Student: The target is a bAvd-like domain-containing protein from Gammaproteobacteria: MSRQYRDAIISSEQMQIIKKFDTVVNYIYPIMQNAPRVHAVLRDKIINALFEQVDLFIKAGKSGQKSKLYLCDAGLANLRYLIRFATKSAQKIFTPRQHAVALTRISECGSMLNSWINKSK

The starting antibody Fv, numbered sequentially along each chain, is: VH: QVQLVQSGAEVKKPGSSVKVSCKASGGTLRGYEISWVRQAPGQGLEWMGGIIPSFGVRNYAQKFQGRVTITADESTSTAYMELSSLRSEDTAVYYCARMDLLIDSEDPFDVWGQGTMVTVSS VL: QSVLTQPPSVSGAPGQRVTISCTGGNSNIGASNEVHWYQQLPGAAPKLLIYGNDERASGVPDRFSGSQSGTSASLAITGLQADDEADYYCQSISSDGTTFFFGGGTQLTVL

Folding the sequences together gives this model.
């Protein structure tokens, strides 16, 4: 299936944000795969939050409702919390550098989401 | 495009310190990591350390831990590397290099400064 | 000793193909650790050629290509030109994402 076909199915704003959010998933997912077994619950919650975020972006684009965009923003805030918790000295799943890189990529998605919210007014 | 412009060549005595600057001309340090890489005459590239200025996160190669200090000033878009207790073995060209943290890849050095020659001799 | 091992030199005739290998010592090259390649022309700063194992940097001709398999990565240069004569470095990151490693470098000579 060609790339152009998949792009035609997804709205321009959700396509752009999902493409950028892929960089967040691609960075965090391998780190979670190497997390110690004692942190399996936290690992699974982070992995679920990553893919649930994609679902939120799709639903926002399909519905066209501004309320769905605010749910996307809440999802990003939840990811920031989970990653910060996973970085703390007791967990040490993320190094400080990995935390900074992840937050940088999430912040870019947040900026794109804010632009999308402003356009939907 | 963004250029990394480094401070000029330096001649230093053993035991002293050197501080090299690296200014991101036409750009910002937000969203980037700045690393320092040195190259002794006829030798390969050696990573010394780096900084993510927006978070104040610093990492140093073990070989330089305790002798190198890397800082940044976001308001001037400038990073600094200070190497103390200089020895003749520290004679090298010192490069700064930028990593775009938003690229879907694991941190290539996409922009390099022109290099700063530091000569350590008595 | 470098964590990433490269041959110290390779050579080839104009128009030929050469490859430069980069081998990780302790799984520094693998599914989660990407390899980047740099060209350093005589007297110049390094320049990014290949990132993410196989993606060409802007302006790099398609006769430069990268690949990765297991604990090894390779840079291939086809249609060799005199201007390709340079030092080539591979680079990777530690598994905890904090330390960067360069290979020892490979001097390419075009005969």
């Amino acid at each position: 299936m060609s790339r152009q076909y998949r792009d035609a199915i997804i709205s321009s704003e959700q396509m752009q944000i999902i493409k950028k959010f892929d960089t967040v998933v691609n960075y965090i997912y391998p780190i979670m795969q190497n997390a110690p077994r004692v942190h399996a619950v936290l690992r699974d919650k982070i992995i679920n939050a990553l893919f649930e975020q994609v679902d939120l972006f799709i639903k926002a684009g399909k519905s066209g409702q501004k309320s769905k965009l605010y749910l996307c923003d809440a999802g990003l805030a939840n990811l920031r919390y989970l990653i910060r918790f996973a970085t703390k000295s007791a967990q040490k799943i993320f190094t400080p550098r990995q935390h900074a890189v992840a937050l940088t990529r999430i912040s870019e998605c947040g900026s794109m989401l804010n632009s999308w919210i402003n356009k939907s007014k | 495009q963004v250029q990394l412009v480094q401070s000029g060549a330096e001649v230093k005595k053993p035991g002293s310190s050197v501080k090299v600057s690296c200014k991101a001309s036409g750009g910002t340090l937000r969203g980037y990591e700045i690393s320092w890489v040195r190259q002794a005459p006829g030798q390969g590239l050696e990573w010394m350390g780096g900084i993510i200025p927006s978070f104040g996160v610093r990492n140093y190669a073990q070989k330089f831990q305790g002798r190198v200090t890397i800082t940044a000033d976001e308001s001037t878009s400038t990073a600094y590397m200070e190497l103390s207790s200089l020895r003749s073995e520290d004679t090298a060209v010192y490069y700064c290099a930028r990593m775009d943290l938003l690229i879907d890849s694991e941190d290539p050095f996409d922009v390099w400064g022109q290099g700063t020659m530091v000569t350590v001799s008595s | 000793q470098s964590v990433l091992t490269q041959p110290p030199s390779v050579s080839g005739a104009p128009g030929q193909r050469v490859t430069i290998s980069c081998t990780g010592g302790n799984s520094n090259i693998g599914a989660s650790n990407e390899v980047h390649w740099y060209q350093q022309l005589p007297g110049a700063a390094p320049k990014l050629l290949i990132y993410g194992n196989d993606e060409r940097a802007s302006g790099v001709p398609d006769r430069f290509s990268g690949s990765q398999s297991g604990t090894s990565a390779s840079l291939a240069i086809t249609g060799l030109q005199a201007d390709d004569e340079a030092d080539y470095y591979c680079q990777s990151i530690s598994s905890d994402g904090t330390t960067f490693f360069f290979g020892g470098g490979t001097q390419l000579t075009v005969l």

Tutor: All structures and binding effects here are computational predictions, not experimental measurements.

Student: Does a variant with HC Leu101 to Asn and HC Asp104 to Asn bind less or more avidly than the starting template?

Tutor: Much less avidly, by prediction. Leu101 lies against target Thr104 and Asp104 hydrogen-bonds to target Asn26, but the variant has no reliable placement, so neither mutation can be singled out.

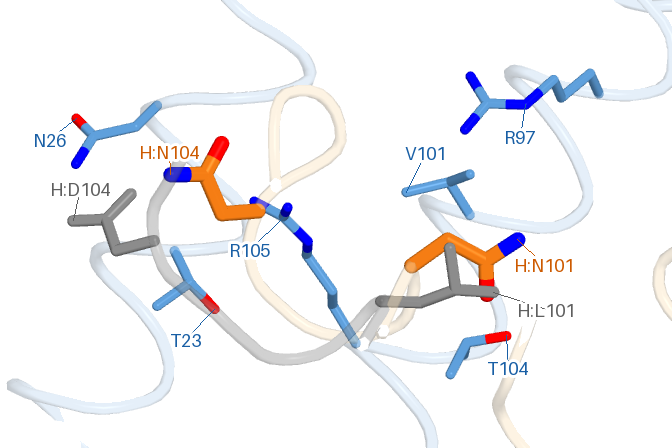
HC Leu101 to Asn and Asp104 to Asn on the template's pose near target Asn26 and Thr104, with old side chains gray, new ones orange and target residues blue. Here and below, any dashes link polar atoms that lie close in one sampled model; a bond that most other predictions lack is treated as absent in the text.

Student: So if I introduce HC Asp104 to Leu, LC Ser95 to Arg and LC Phe100 to Trp, does binding go down?

Tutor: Yes, predicted binding drops sharply. Leucine cannot make Asp104's side-chain hydrogen bond, and the larger LC residues may crowd target Gln98 and Arg97. Without a dependable model, that remains conjecture.

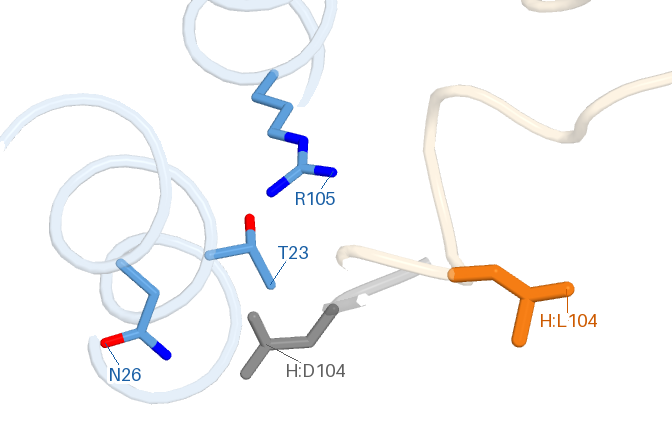
HC Asp104 to Leu on the template's pose, with target Thr23, Asn26 and Arg105.

Student: If we make HC Glu33 to Gln, HC Asn59 to Tyr and LC Asp96 to Ser, do we lose affinity?

Tutor: Yes, computed affinity falls. Glu33's salt bridge to target Arg97 becomes a neutral hydrogen bond, and Ser96 keeps the backbone bond to target Gln98 but not Thr95. Tyr59's new contact with Arg97 apparently cannot compensate.

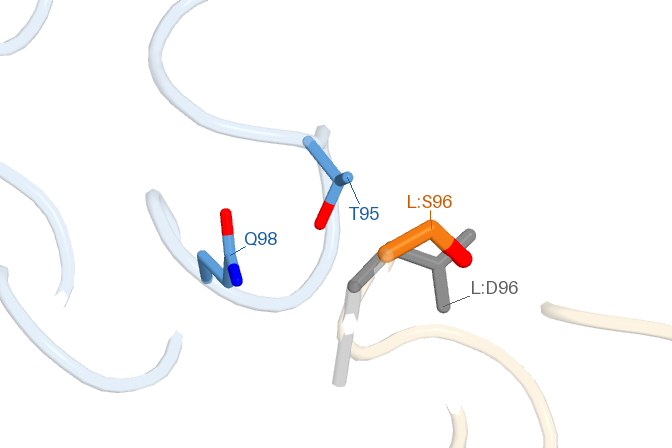
LC Asp96 to Ser, with target Thr95 and Gln98.

Student: Does LC Phe100 to Tyr alone make it bind better?

Tutor: No, it is predicted to bind worse. Phenylalanine rests against target Arg97, whereas tyrosine hydrogen-bonds to it. LC Asp96 and Thr98 lose their hold around target Thr95, suggesting that accommodating the hydroxyl shifts CDR-L3.

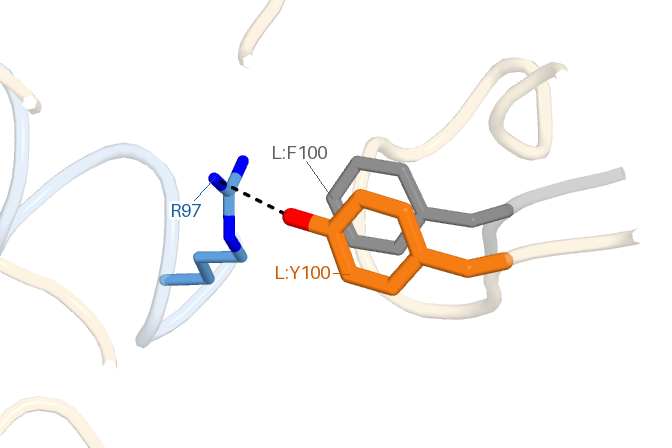
LC Phe100 to Tyr, with target Arg97.

Student: Is HC Asp104 to Asn with LC Phe100 to Tyr less or more avid than the template?

Tutor: Far less avid in the prediction, with no trustworthy pose. Tyr100 alone costs less, so removing Asp104's charge near target Asn26 seems to add harm in this setting.

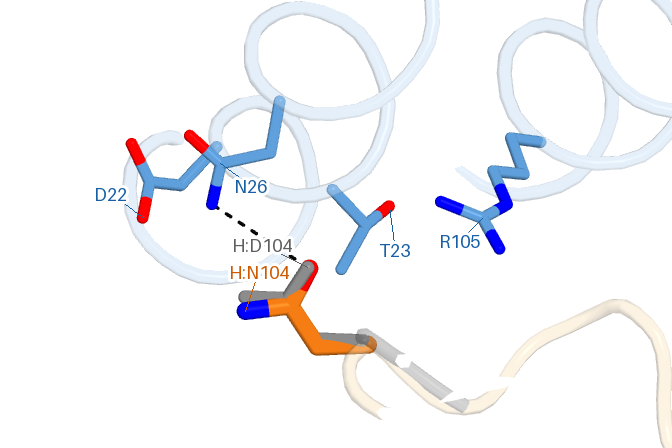
HC Asp104 to Asn, with target Asp22, Thr23, Asn26 and Arg105.

Student: With HC Tyr32 to Lys, HC Ile103 to Ala and LC Asn33 to Ser, does binding go down?

Tutor: No, predicted binding goes up, and this becomes the template. Ala103 keeps isoleucine's backbone hydrogen bond to target Arg105, so the larger side chain appears dispensable. The other two positions make no lasting contact before or after. HC Leu102 even withdraws from target Arg105, and HC Asp104 from target Asn26, so contacts don't explain the gain.

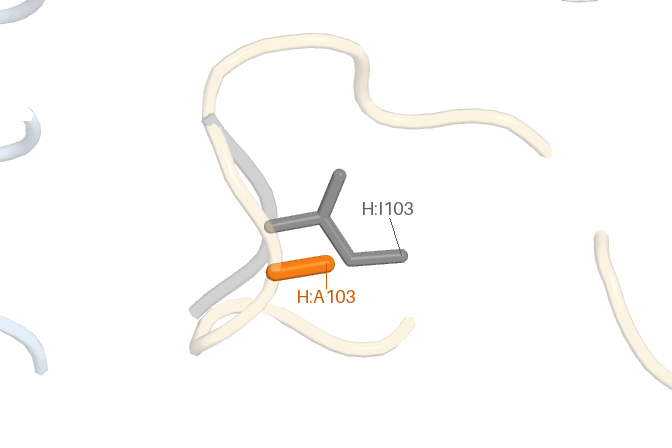
HC Ile103 to Ala, with no target residue close enough to draw.

Student: If we make HC Asp104 to Pro, do we lose affinity?

Tutor: No, computed affinity is about the same, and the template stays. Proline only grazes target Thr23, which aspartate leans on. HC Leu102 regains target Arg105 while HC Leu101 leaves target Val101, perhaps an even trade.

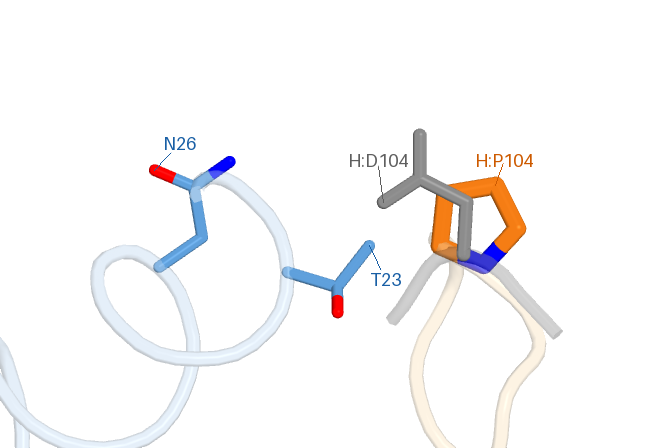
HC Asp104 to Pro, with target Thr23 and Asn26.

Student: Do HC Glu33 to Ala, LC Asp96 to His and LC Phe100 to Trp improve binding?

Tutor: No, modelled binding is much worse. Trp100 still contacts target Arg97, but Ala33 cannot form the salt bridge, and LC Gly97 loses its backbone bond to that arginine. His96 also lets go of target Thr95. These losses probably add up.

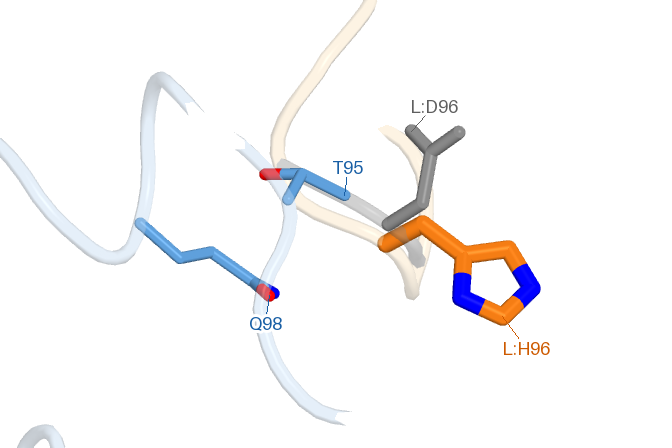
LC Asp96 to His, with target Thr95 and Gln98.

Student: Does the LC Gly97 to Val variant bind less or more avidly?

Tutor: Much less avidly, by prediction. Valine keeps the backbone bond to target Arg97 and reaches target Tyr27, and CDR-H2 gains contacts. However, HC Asp107 loses its salt bridge to Arg97, and LC Asp96 its bond to target Thr95. A branched side chain may distort a turn that suits glycine.

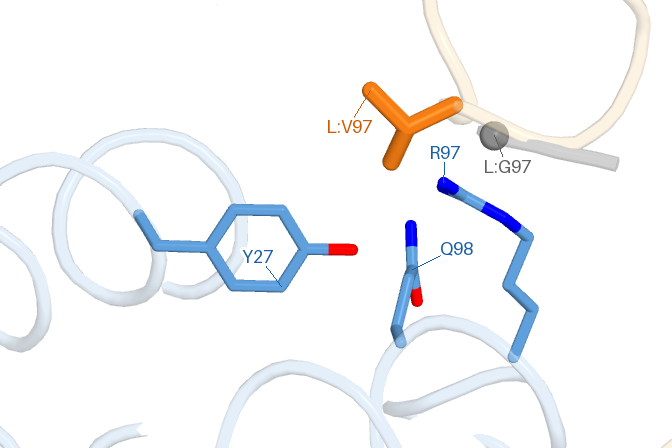
LC Gly97 to Val, with target Tyr27, Arg97 and Gln98.

Student: If I introduce HC Leu102 to Phe and LC Phe100 to Tyr, does binding go down?

Tutor: Yes, predicted binding drops steeply, leaving no credible pose. Leu102 fits against target Thr104 and Glu108, where a ring might be too bulky, but Tyr100 is already suspect.

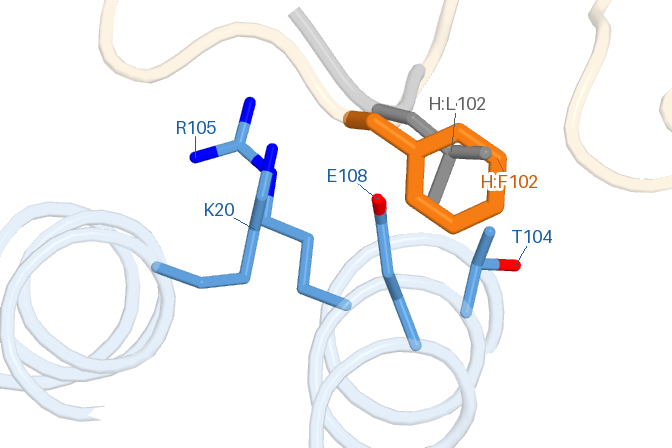
HC Leu102 to Phe, with target Lys20, Thr104, Arg105 and Glu108.

Student: If we make HC Asp104 to Pro and HC Glu106 to Pro, do we lose affinity?

Tutor: No, we gain predicted affinity, and this is the new template. Glu106 has no stable contact, whereas Pro106 nestles against target Tyr27 and Val101 and hydrogen-bonds through its backbone to target Arg97. Pro104 leaves target Thr23 and just brushes Arg105. Since it changes little alone, Pro106 probably drives the gain, offering a compact nonpolar ring and perhaps stiffening CDR-H3.

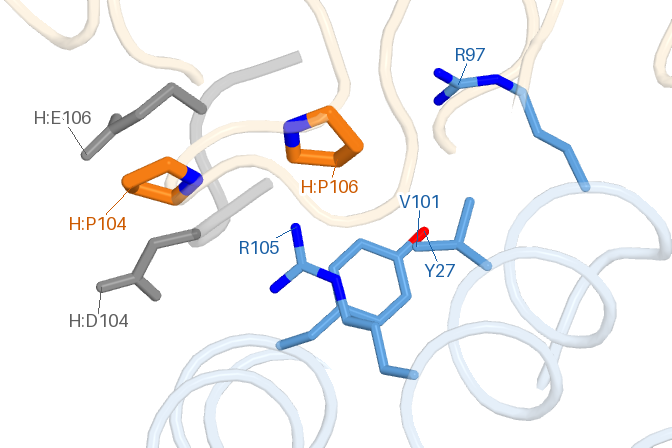
HC Glu106 to Pro and Asp104 to Pro, with the old binder on the new pose beside target Tyr27, Arg97, Val101 and Arg105.

Student: Do HC Ala103 to Glu, Pro104 to Asn and Pro106 to Tyr make it bind better?

Tutor: No, it is expected to bind worse. Glu103 loses the backbone bond to target Arg105, Asn104 remains marginal, and Tyr106 gives up proline's contacts. HC Asp107 switches its salt bridge from target Arg97 to Arg105, suggesting a rearranged loop.

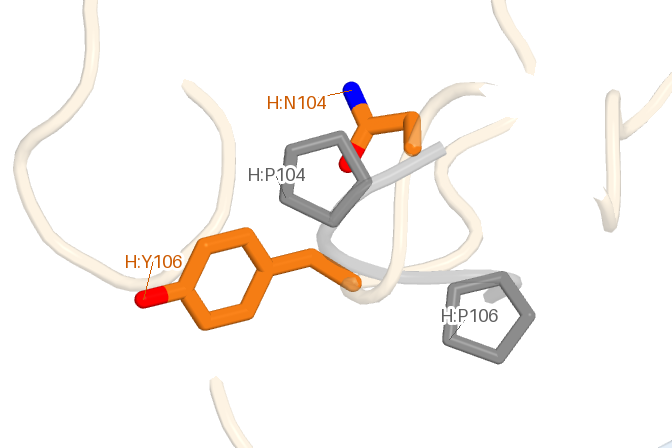
HC Pro106 to Tyr and Pro104 to Asn, with the old binder on the new pose and no target residue close enough to draw.

Student: Is LC Ser32 to Asn less or more avid than the template?

Tutor: About equally avid in the prediction. Neither residue at this CDR-L1 position engages the target, and the template stays.

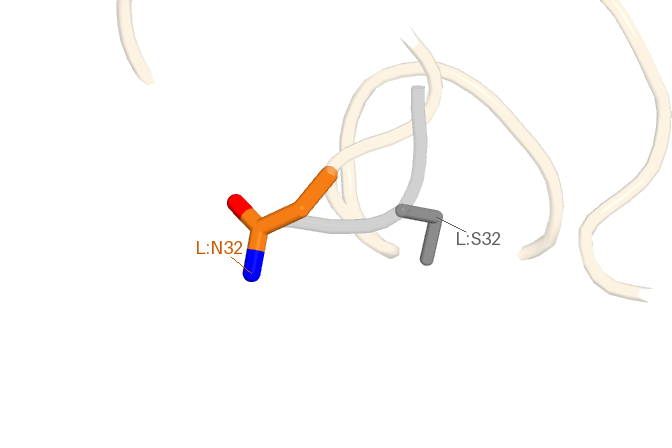
LC Ser32 to Asn, with no target residue close enough to draw.

Student: If I introduce HC Ser54 to Thr, does binding go down?

Tutor: No, computed binding holds roughly steady. This CDR-H2 position has no persistent contact with or without the extra methyl, so we keep serine.

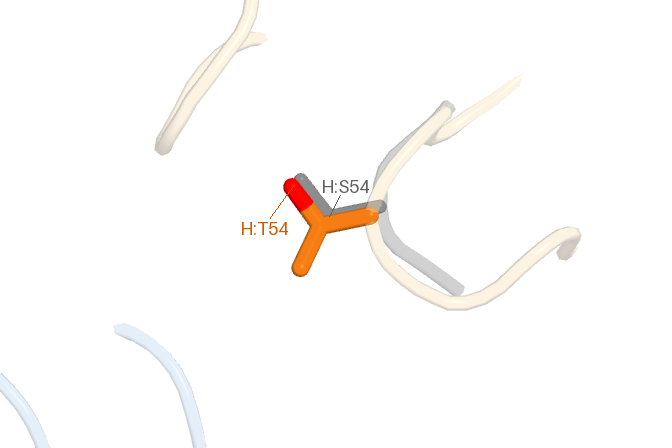
HC Ser54 to Thr, with no target residue close enough to draw.

Student: If we make HC Met99 to Val, do we lose affinity?

Tutor: No, predicted affinity rises, and valine joins the template. Both residues only skim target Arg97, but HC Pro106 now also meets target Arg105, while HC Leu101 leaves target Thr104. A shorter residue at the base of CDR-H3 may let the loop settle better.

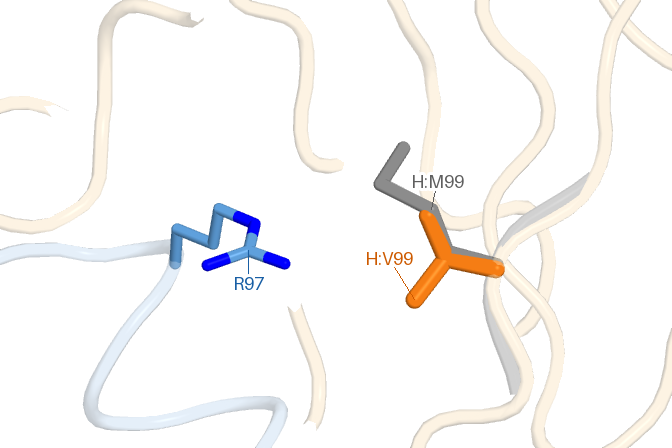
HC Met99 to Val, with target Arg97.

Student: Does HC Pro106 to Lys improve binding?

Tutor: No, modelled binding is worse. Proline's contacts with target Tyr27, Arg97, Val101 and Arg105 vanish, although HC Ser105 gains a backbone bond to Arg105. Like glutamate and tyrosine, lysine finds no footing here, which points to proline's shape mattering.

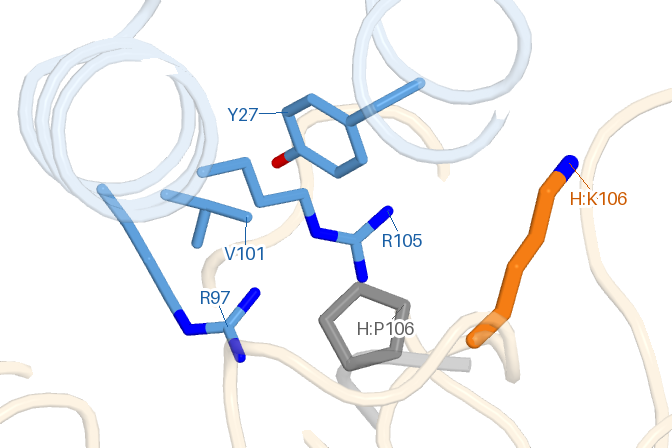
HC Pro106 to Lys, with target Tyr27, Arg97, Val101 and Arg105.

Student: Which design is best overall?

Tutor: The template carrying HC Lys32, Val99, Ala103, Pro104 and Pro106 with LC Ser33. It is predicted to bind far better than the start, with a confidently modelled interface: VH: QVQLVQSGAEVKKPGSSVKVSCKASGGTLRGKEISWVRQAPGQGLEWMGGIIPSFGVRNYAQKFQGRVTITADESTSTAYMELSSLRSEDTAVYYCARVDLLAPSPDPFDVWGQGTMVTVSS VL: QSVLTQPPSVSGAPGQRVTISCTGGNSNIGASSEVHWYQQLPGAAPKLLIYGNDERASGVPDRFSGSQSGTSASLAITGLQADDEADYYCQSISSDGTTFFFGGGTQLTVL

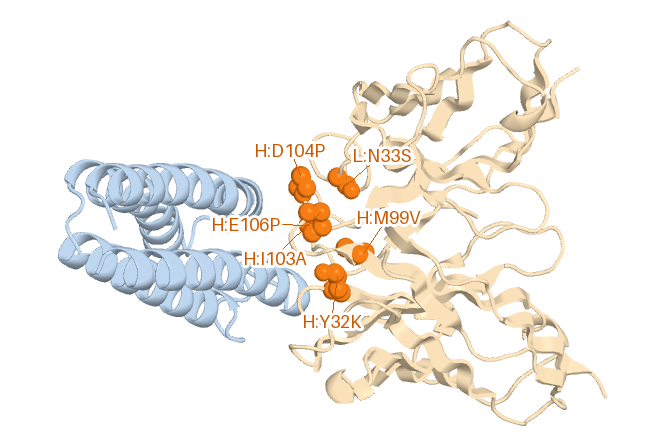
The final complex, with the target pale blue, the binder pale orange and mutated side chains as orange spheres.

Student: What does this target want from a binder?

Tutor: The predictions favor surrounding target Arg97 with acids at HC Glu33 and Asp107, a plain aromatic ring at LC Phe100, and glycine's backbone at LC Gly97. LC Asp96 and Thr98 hold the adjacent target loop at Thr95.

Along the target helix, they favor nonpolar side chains: HC Ile52, Phe55 and Val57 over target Pro96, Ala100 and Leu103, and HC Leu102 against target Thr104, Arg105 and Glu108. HC Leu101 and Ala103 bind Arg105 through their backbones, while HC Pro106 fits against target Tyr27 and Val101, perhaps helped by compact HC Val99.

They disfavor replacing Pro106 or enlarging LC Gly97 or Phe100 and, on evidence from combined mutations only, neutralizing HC Glu33. A new contact seems a poor trade when it disturbs the network around Arg97.